User: The target is an invasion protein from Alphaproteobacteria: MCGATTAAAQEGLPGGASSLNETHGDWVVKCQQQNAATRCALSQSQVNQQSRQRVLAIELAPDDDGETASGVVILPFGLRLSSGAVLRIDEGAPLPALGFSTCLPAGCLVPLTFDAAMVAALRGGTALKLTAVANDGEQQVAFSISLTGFSSALARAAALDQ

The starting design is a 79-residue minibinder: NNIKYKMKSAGGLGRFIMQDFLEQVTKEELLKYIKMAMKSNEILLEHVKDDKKKYKAILEDYETLKENYEELKEELAKQ

Predicted starting complex, target first:
Amino acid sequence: MCGATTAAAQEGLPGGASSLNETHGDWVVKCQQQNAATRCALSQSQVNQQSRQRVLAIELAPDDDGETASGVVILPFGLRLSSGAVLRIDEGAPLPALGFSTCLPAGCLVPLTFDAAMVAALRGGTALKLTAVANDGEQQVAFSISLTGFSSALARAAALDQ
Amino acid sequence: NNIKYKMKSAGGLGRFIMQDFLEQVTKEELLKYIKMAMKSNEILLEHVKDDKKKYKAILEDYETLKENYEELKEELAKQ
């Protein structure tokens, strides 16, 4: 087994590419080289195939060599913004509600900051569930983010991120 | 305008999602979505305005209590 003899530093992406796009289960790892730095993230987008409208998008960047992560989830318009969004992993306890930060043409953003305990739970989970409130009618709206491939995607993004 | 849509996010997060969105959206759709985002942000701005109003009220009460506390302390020290 070859040891990691990276005295020459493995800079950049495989094959000297300026960008990377890899599928890991239900997640996609994207990297872009900017100047001397490589920035990577993992993401998932869900689209209603009949309406072609995006239902949800989430993007996370690895921090601390993938021990933590930060990013955003982008939700469709029409949600009660004052009620925020509530996350839970599988059938676990709901986490404290998260606030919407701003809305852009792609949707309304909820910033995400996951500490090491949260990332570890995500690596072992099946789905990250999100509940919000519809602005009209006040009914709950549920979203489910597959964690299939999450652990490998996060590890890959962390390994390539500089 | 070739940089017609810039987004600031925490540390540049969400960049890939936004790039993909802009590559796929038509100009007509983008105008529609900008309007929807503006309406949604008006709601968020009003929420922040209400929170600032509550914060200012609590701050006023705190400052008044602080003044009363210091006055009472001085009065007790004069006994």
């Amino acid at each position: 087994m070859c040891g990691a003899t990276t005295a020459a530093a493995q800079e950049g992406l495989p094959g000297g590419a300026s960008s990377l796009n890899e599928t890991h289960g239900d997640w996609v790892v994207k990297c872009q080289q900017q100047n001397a730095a490589t920035r990577c993230a993992l993401s998932q987008s869900q689209v209603n195939q009949q309406s072609r409208q995006r239902v949800l998008a989430i993007e996370l960047a690895p921090d601390d060599d993938g021990e933590t992560a930060s990013g955003v989830v982008i939700l469709p318009f029409g949600l009660r913004l004052s009620s925020g969004a509530v996350l839970r992993i599988d059938e676990g306890a709901p986490l404290p509600a998260l606030g919407f930060s701003t809305c852009l043409p792609a949707g309304c953003l909820v910033p995400l900051t996951f500490d090491a305990a949260m990332v570890a739970a995500l690596r072992g989970g099946t789905a990250l569930k999100l509940t919000a409130v519809a602005n009209d009618g006040e009914q709950q709206v549920a979203f489910s983010i597959s964690l299939t491939g999450f652990s490998s995607a996060l590890a890959r993004a962390a390994a390539l991120d500089q | 305008n070739n940089i017609k849509y810039k987004m600031k996010s925490a540390g540049g997060l969400g960049r890939f999602i936004m790039q993909d969105f802009l590559e796929q959206v038509t100009k007509e759709e983008l105008l529609k979505y900008i309007k929807m985002a503006m309406k949604s942000n008006e709601i968020l701005l009003e929420h922040v305005k209400d929170d600032k109003k509550k914060y200012k009220a609590i701050l006023e009460d705190y400052e008044t209590l602080k003044e009363n506390y210091e006055e009472l302390k001085e009065e007790l020290a004069k006994q």

Where do they meet?

Model: The site is mostly target strands and loops. The binder's first helix forms backbone hydrogen bonds with target Glu59 and rests hydrophobic side chains on either side of it. Its second helix covers target Phe77, Leu81 and the stretch from Thr102 to Pro105. All structures and outcomes here are computed predictions, with no experimental confirmation. Each mutant is compared with the reference, the best design so far.

User: Met36Trp with Ser40Glu: keep or toss, binding-wise?

Model: Toss; predicted binding worsens sharply. In the binder's second helix, Met36 lies against target Phe77 and Ser40 against target Cys103. The mutant has no reliable placement on the target. Extra bulk or a charge may suit this nonpolar patch poorly, but neither mutation can be singled out.

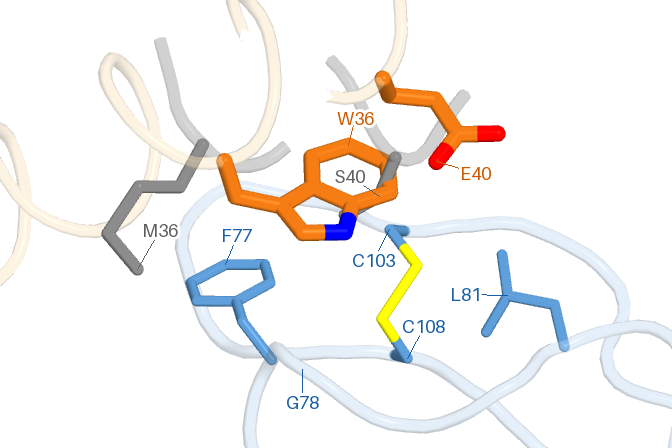
Met36Trp and Ser40Glu near target Phe77, Leu81 and Cys103, with old side chains gray, new ones orange and target residues blue. Only one of the repeated predictions is pictured each time, with dashes for its possible hydrogen bonds; the discussion ignores those that don't recur across predictions.

User: Does the Ile34Leu mutant retain less affinity than the reference?

Model: No, it is predicted to retain about the same, so the reference stays. Either side chain reaches from the second helix to target Pro105, suggesting that both hydrophobic shapes fit. Contacts gained elsewhere, including a hydrogen bond from binder Asn41 to target Thr102, bring no clear benefit.

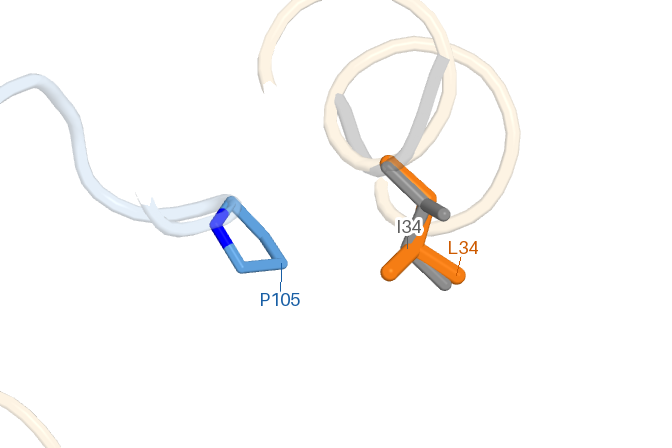
Ile34Leu beside target Pro105.

User: Can Tyr5Phe be regarded as beneficial for engaging the target?

Model: No, it is predicted to be inconsequential and is not carried forward. This binder loop residue rests on target Pro105 with or without its hydroxyl, which therefore seems dispensable. Binder Ser9 gains a hydrogen bond to target Thr102, while binder Arg15 loses one to target Gln34.

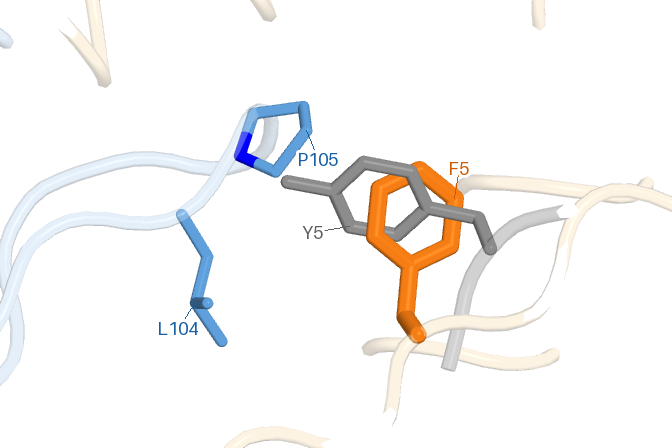
Tyr5Phe beside target Leu104 and Pro105.

User: With Glu29Asp, is binding tightened or loosened?

Model: Greatly loosened, by the look of the prediction. Binder Glu29, in the second helix, has no consistent contact with the target, yet shortening it by one carbon leaves the binder's placement uncertain. The contacts do not explain this.

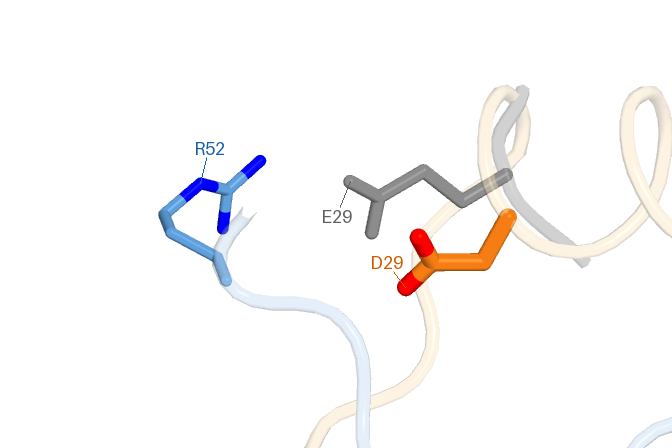
Glu29Asp with target Arg52.

User: And Glu29Ala, keep or toss?

Model: Toss; modelled binding is far worse. Again a residue with no stable target contact is replaced, and no dependable complex emerges. Aspartate keeps the charge and alanine favors helices, so neither property alone seems enough to stand in for glutamate.

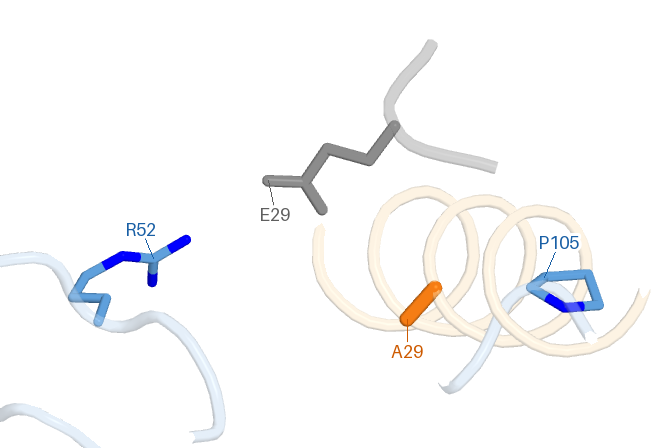
Glu29Ala overlaid on the reference pose, with target Arg52 and Pro105.

User: Does Ala37Trp leave less affinity than the reference has?

Model: Yes, far less is predicted. Binder Ala37, in the second helix, nestles among target Phe77, Cys103 and Leu104. Tryptophan keeps these partners, adds target Pro105 and hydrogen-bonds to the Cys103 backbone. However, binder Tyr5 and Leu30 lose target Pro105, and binder Met18 loses target Leu104. The large ring probably makes its own contacts at the expense of the surrounding fit.

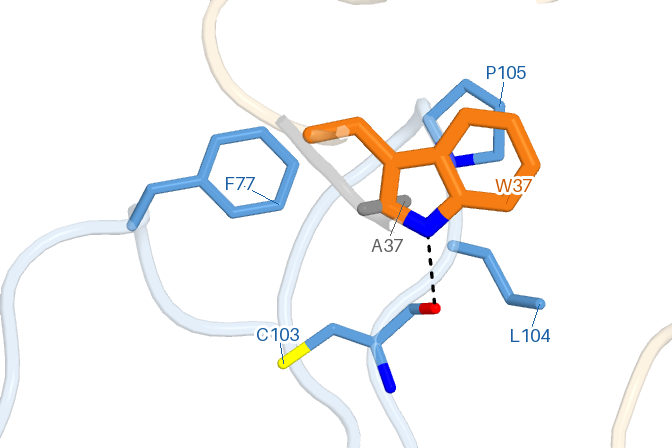
Ala37Trp among target Phe77, Cys103, Leu104 and Pro105.

User: Is Lys8Pro with Ala10Ser beneficial for engagement?

Model: Yes, the pair is predicted to be beneficial, and this mutant becomes the reference. Neither binder loop position had a lasting target contact. Now Pro8 leans on target Leu104, and Ser10 grazes target Thr102, Leu104 and Leu109. Binder Leu13 loses target Gly71, and binder Arg15 its hydrogen bond to target Gln34. Proline may stiffen the loop while supplying nonpolar surface, but the credit belongs to the pair.

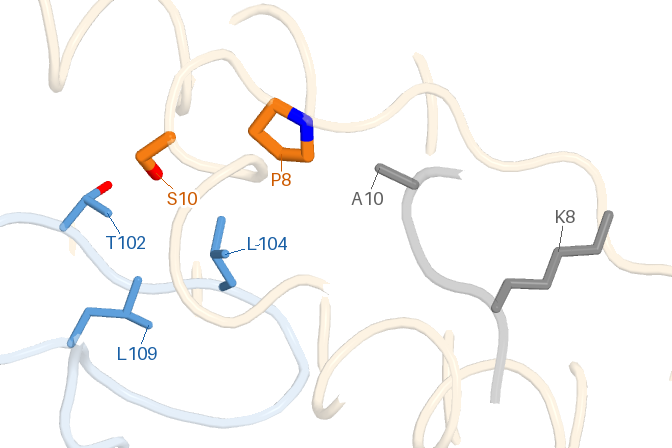
Lys8Pro and Ala10Ser near target Thr102, Leu104 and Leu109, with the earlier binder overlaid on the mutant's pose.

User: Does Gly14Pro tighten or loosen binding?

Model: It loosens predicted binding severely. Binder Gly14, in the loop just before the first helix, only brushes target Glu59 and Val72. With proline there is no convincing bound arrangement. This spot may need glycine's small size or its unusual backbone angles.

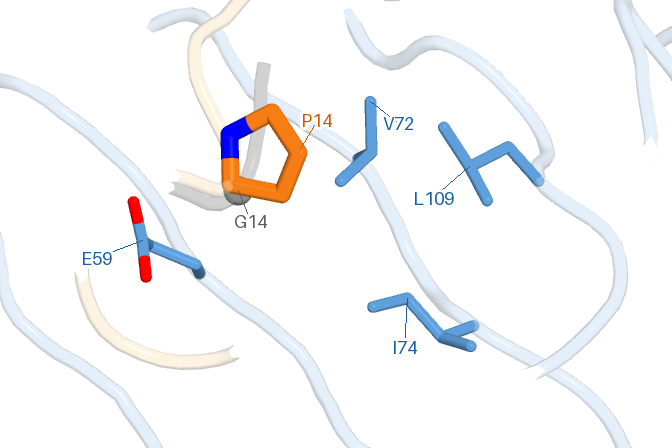
Gly14Pro near target Glu59, Val72, Ile74 and Leu109.

User: Leu13Ala with Ile17Leu: keep or toss?

Model: Toss; computed binding falls steeply. Binder loop residue Leu13 presses against target Val72, whereas alanine only skims it and Gly71. In the first helix, leucine preserves Ile17's contacts with target Ala57, Ile58, Glu59 and Ile74, including the backbone hydrogen bond. Lost hydrophobic packing in the loop is a plausible cause, though the altered shape at position 17 could also matter.

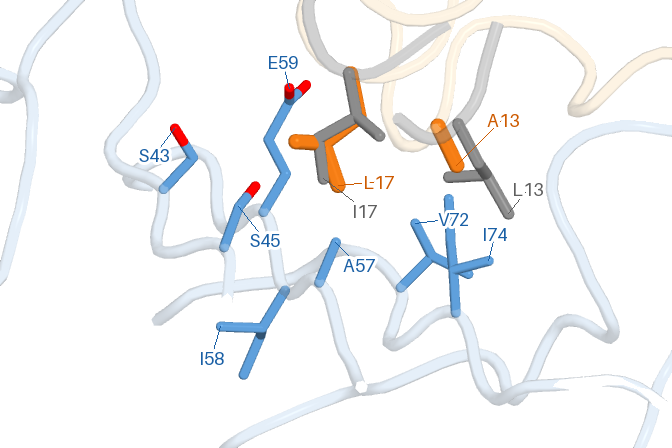
Leu13Ala and Ile17Leu near target Ala57, Ile58, Glu59, Val72 and Ile74.

User: Does the mutant with Ser10Asn and Phe16Leu retain less affinity?

Model: Yes, it is expected to retain much less. Binder Ser10 touches the target lightly, while Phe16, in the first helix, spreads across target Lys30, Cys31, Gln32, Ala41 and Glu59. The mutant cannot be placed with confidence. Leucine may fail to cover these strands as a flat ring does, but it is not tested separately.

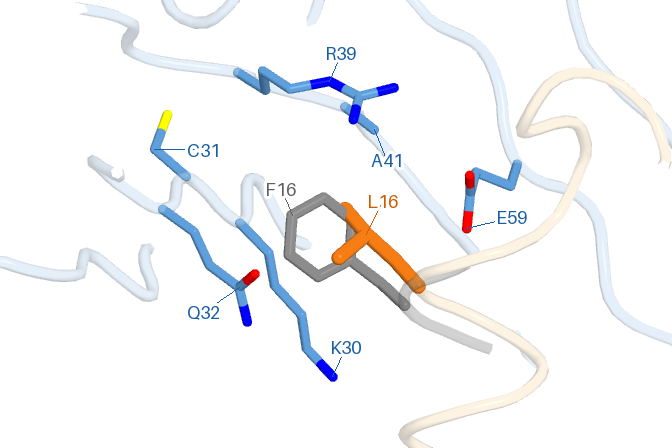
Phe16Leu near target Lys30, Cys31, Gln32, Ala41 and Glu59.

User: Can Asn41Gln be counted as beneficial?

Model: Yes, predicted binding improves, and it joins Pro8 and Ser10 in the reference. Both amides, from the second helix, touch target Cys103 and hydrogen-bond to its backbone. The differences lie elsewhere: binder Arg15 regains its hydrogen bond to target Gln34, binder Met18 reaches target Leu109, and binder Ala37 trades target Cys103 for Pro105. The extra carbon may preserve the bond while letting the binder settle more favorably.

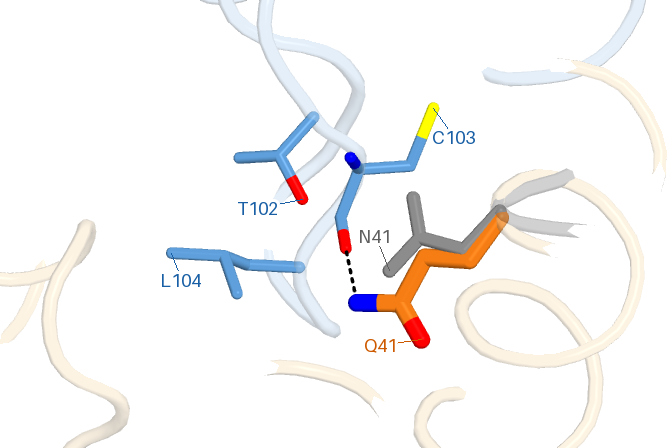
Asn41Gln beside target Thr102, Cys103 and Leu104.

User: With Ala37Glu, is binding tighter or looser?

Model: Much looser, as modelled. Binder Ala37 now sits against target Phe77, Leu104 and Pro105, and glutamate leaves no trustworthy pose. Taken with the tryptophan mutant, this suggests that space is limited here. Burying a charge probably adds to the cost.

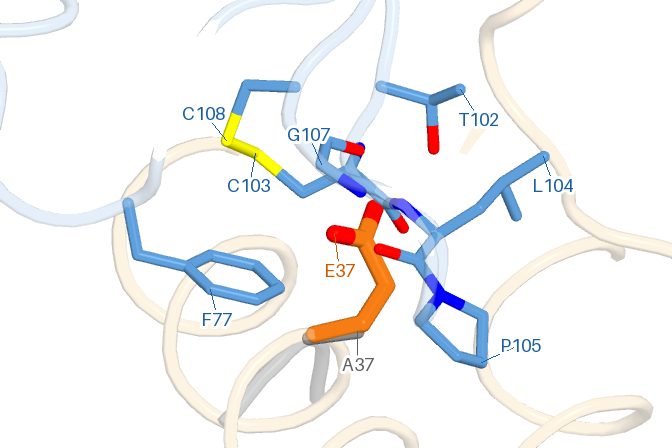
Ala37Glu overlaid on the reference pose, near target Phe77, Cys103, Leu104 and Pro105.

User: Keep or toss Arg15Pro?

Model: Toss; predicted binding is far poorer. Binder Arg15 opens the first helix, hydrogen-bonding to target Gln34 and, through its backbone, to target Glu59. With proline, the binder has no well-defined position. The Gln34 bond disappears in other mutants without evident harm, so proline's rigid backbone and missing amide hydrogen are likelier culprits.

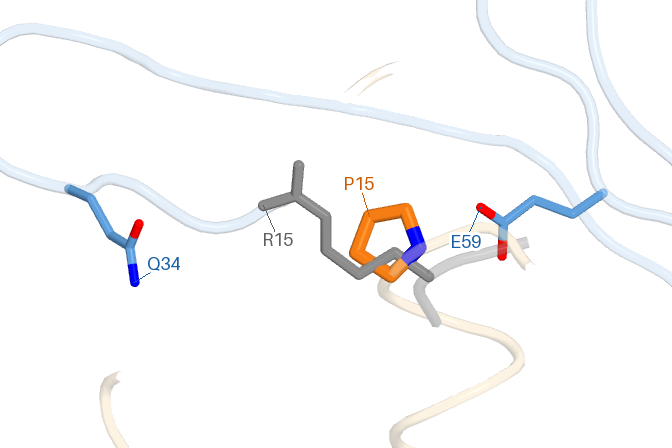
Arg15Pro near target Gln34 and Glu59.

User: Does Ile17Trp retain less affinity than the reference?

Model: Yes, its computed affinity is far lower. Binder Ile17 fits among target Ser43, Ala57, Ile58, Glu59 and Ile74, with a backbone hydrogen bond to Glu59. Tryptophan yields no credible complex, probably because it is too large for that space.

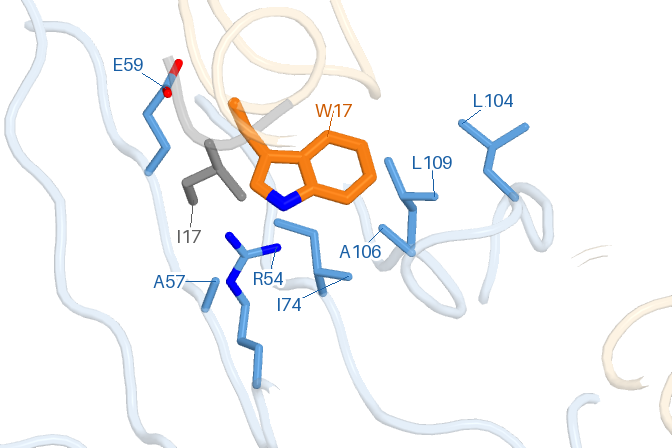
Ile17Trp near target Ala57, Glu59 and Ile74.

User: Is Asp61Gln beneficial for engaging the target?

Model: No, it makes little predicted difference, and the reference stands. From the binder's third helix, either residue hydrogen-bonds to target Thr102, so the charge appears unnecessary. Glutamine also rests against that threonine, and binder Leu13 regains target Gly71, but binder Tyr5 and Arg15 lose target Pro105 and Gln34, respectively.

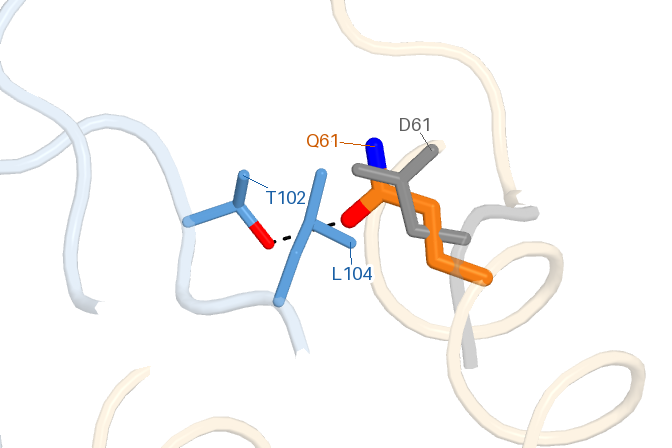
Asp61Gln near target Thr102 and Leu104.

User: With Gly14Phe and Phe21Tyr, is binding tightened or loosened?

Model: Loosened greatly, going by the prediction. Binder Gly14 lies close to target Glu59 and Val72, and binder Phe21, in the first helix, meets target Arg54, Pro105 and Ala106. The mutant finds no reliable pose. This fits a need for glycine at position 14, as the proline mutant suggests, although tyrosine's hydroxyl may contribute.

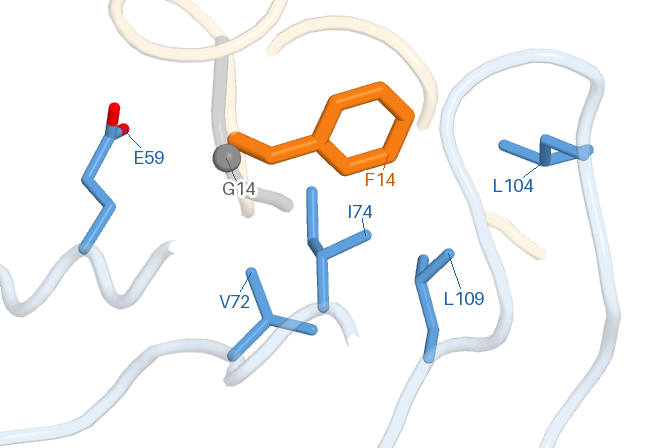
Gly14Phe near target Glu59, Val72, Ile74 and Leu109.

User: Leu13Lys with Ile34Leu: keep or toss?

Model: Toss; expected binding drops sharply. In the reference, binder Leu13 contacts target Val72 and binder Ile34 contacts target Pro105; the mutant's placement is unresolved. Ile34Leu alone is about neutral in the starting design, so suspicion falls on lysine, which puts a charge in place of a hydrophobic contact.

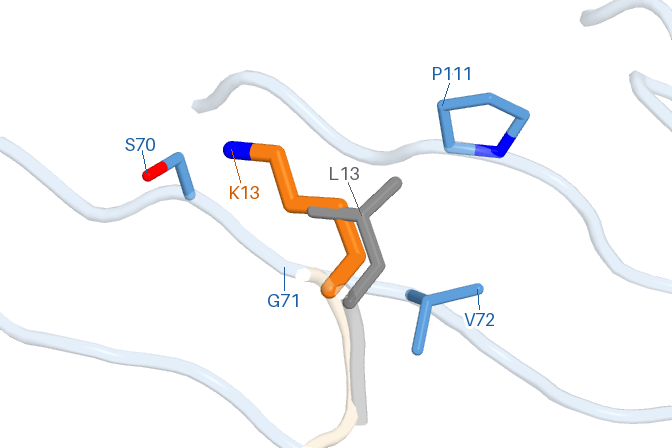
Leu13Lys near target Gly71, Val72 and Pro111.

User: Which design ranks best overall?

Model: The one carrying Lys8Pro, Ala10Ser and Asn41Gln, which ranks far above the start and has a confidently predicted interface: NNIKYKMPSSGGLGRFIMQDFLEQVTKEELLKYIKMAMKSQEILLEHVKDDKKKYKAILEDYETLKENYEELKEELAKQ

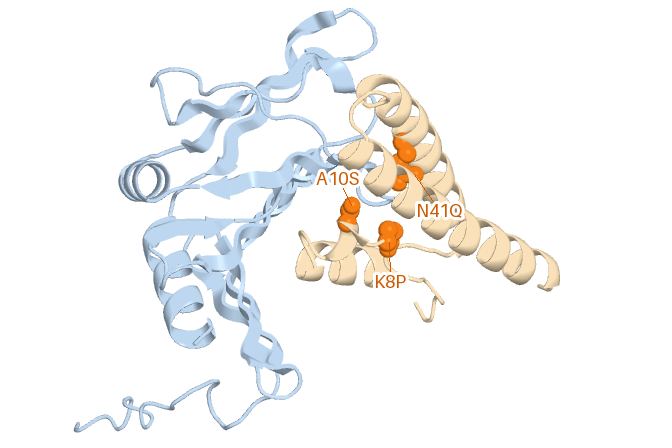
The whole final complex, with the target pale blue, the binder pale orange, and the Lys8Pro, Ala10Ser and Asn41Gln side chains as orange spheres.

User: What does this target want from a binder?

Model: The predictions favor close hydrophobic packing around two hydrogen-bonding sites. At target Glu59, the backbone of binder residues 15 to 17 supplies the bonds. Around them, the favored binder has a hydrophobic Leu13, glycine at 14, an aromatic Phe16 and a medium-sized Ile17, though the evidence at 13 and 16 comes from paired mutations. At target Cys103, binder position 41 supplies a side-chain amide, with glutamine preferred to asparagine and a small Ala37 one helical turn away. Binder Pro8 and Ser10 are favored together beside target Leu104 and Thr102.

Binder Met18 and Leu44 add hydrophobic contacts and binder Asp20 forms a salt bridge with target Lys30, but these are untested. Binder positions 5, 34 and 61 each tolerate a modest substitution.

The predictions argue against proline at binder positions 14 and 15, large side chains at 17 and 37, and charge at 37 and probably 13. They also disfavor Met36Trp combined with Ser40Glu, and shortening binder Glu29, even though it makes no consistent contact with the target.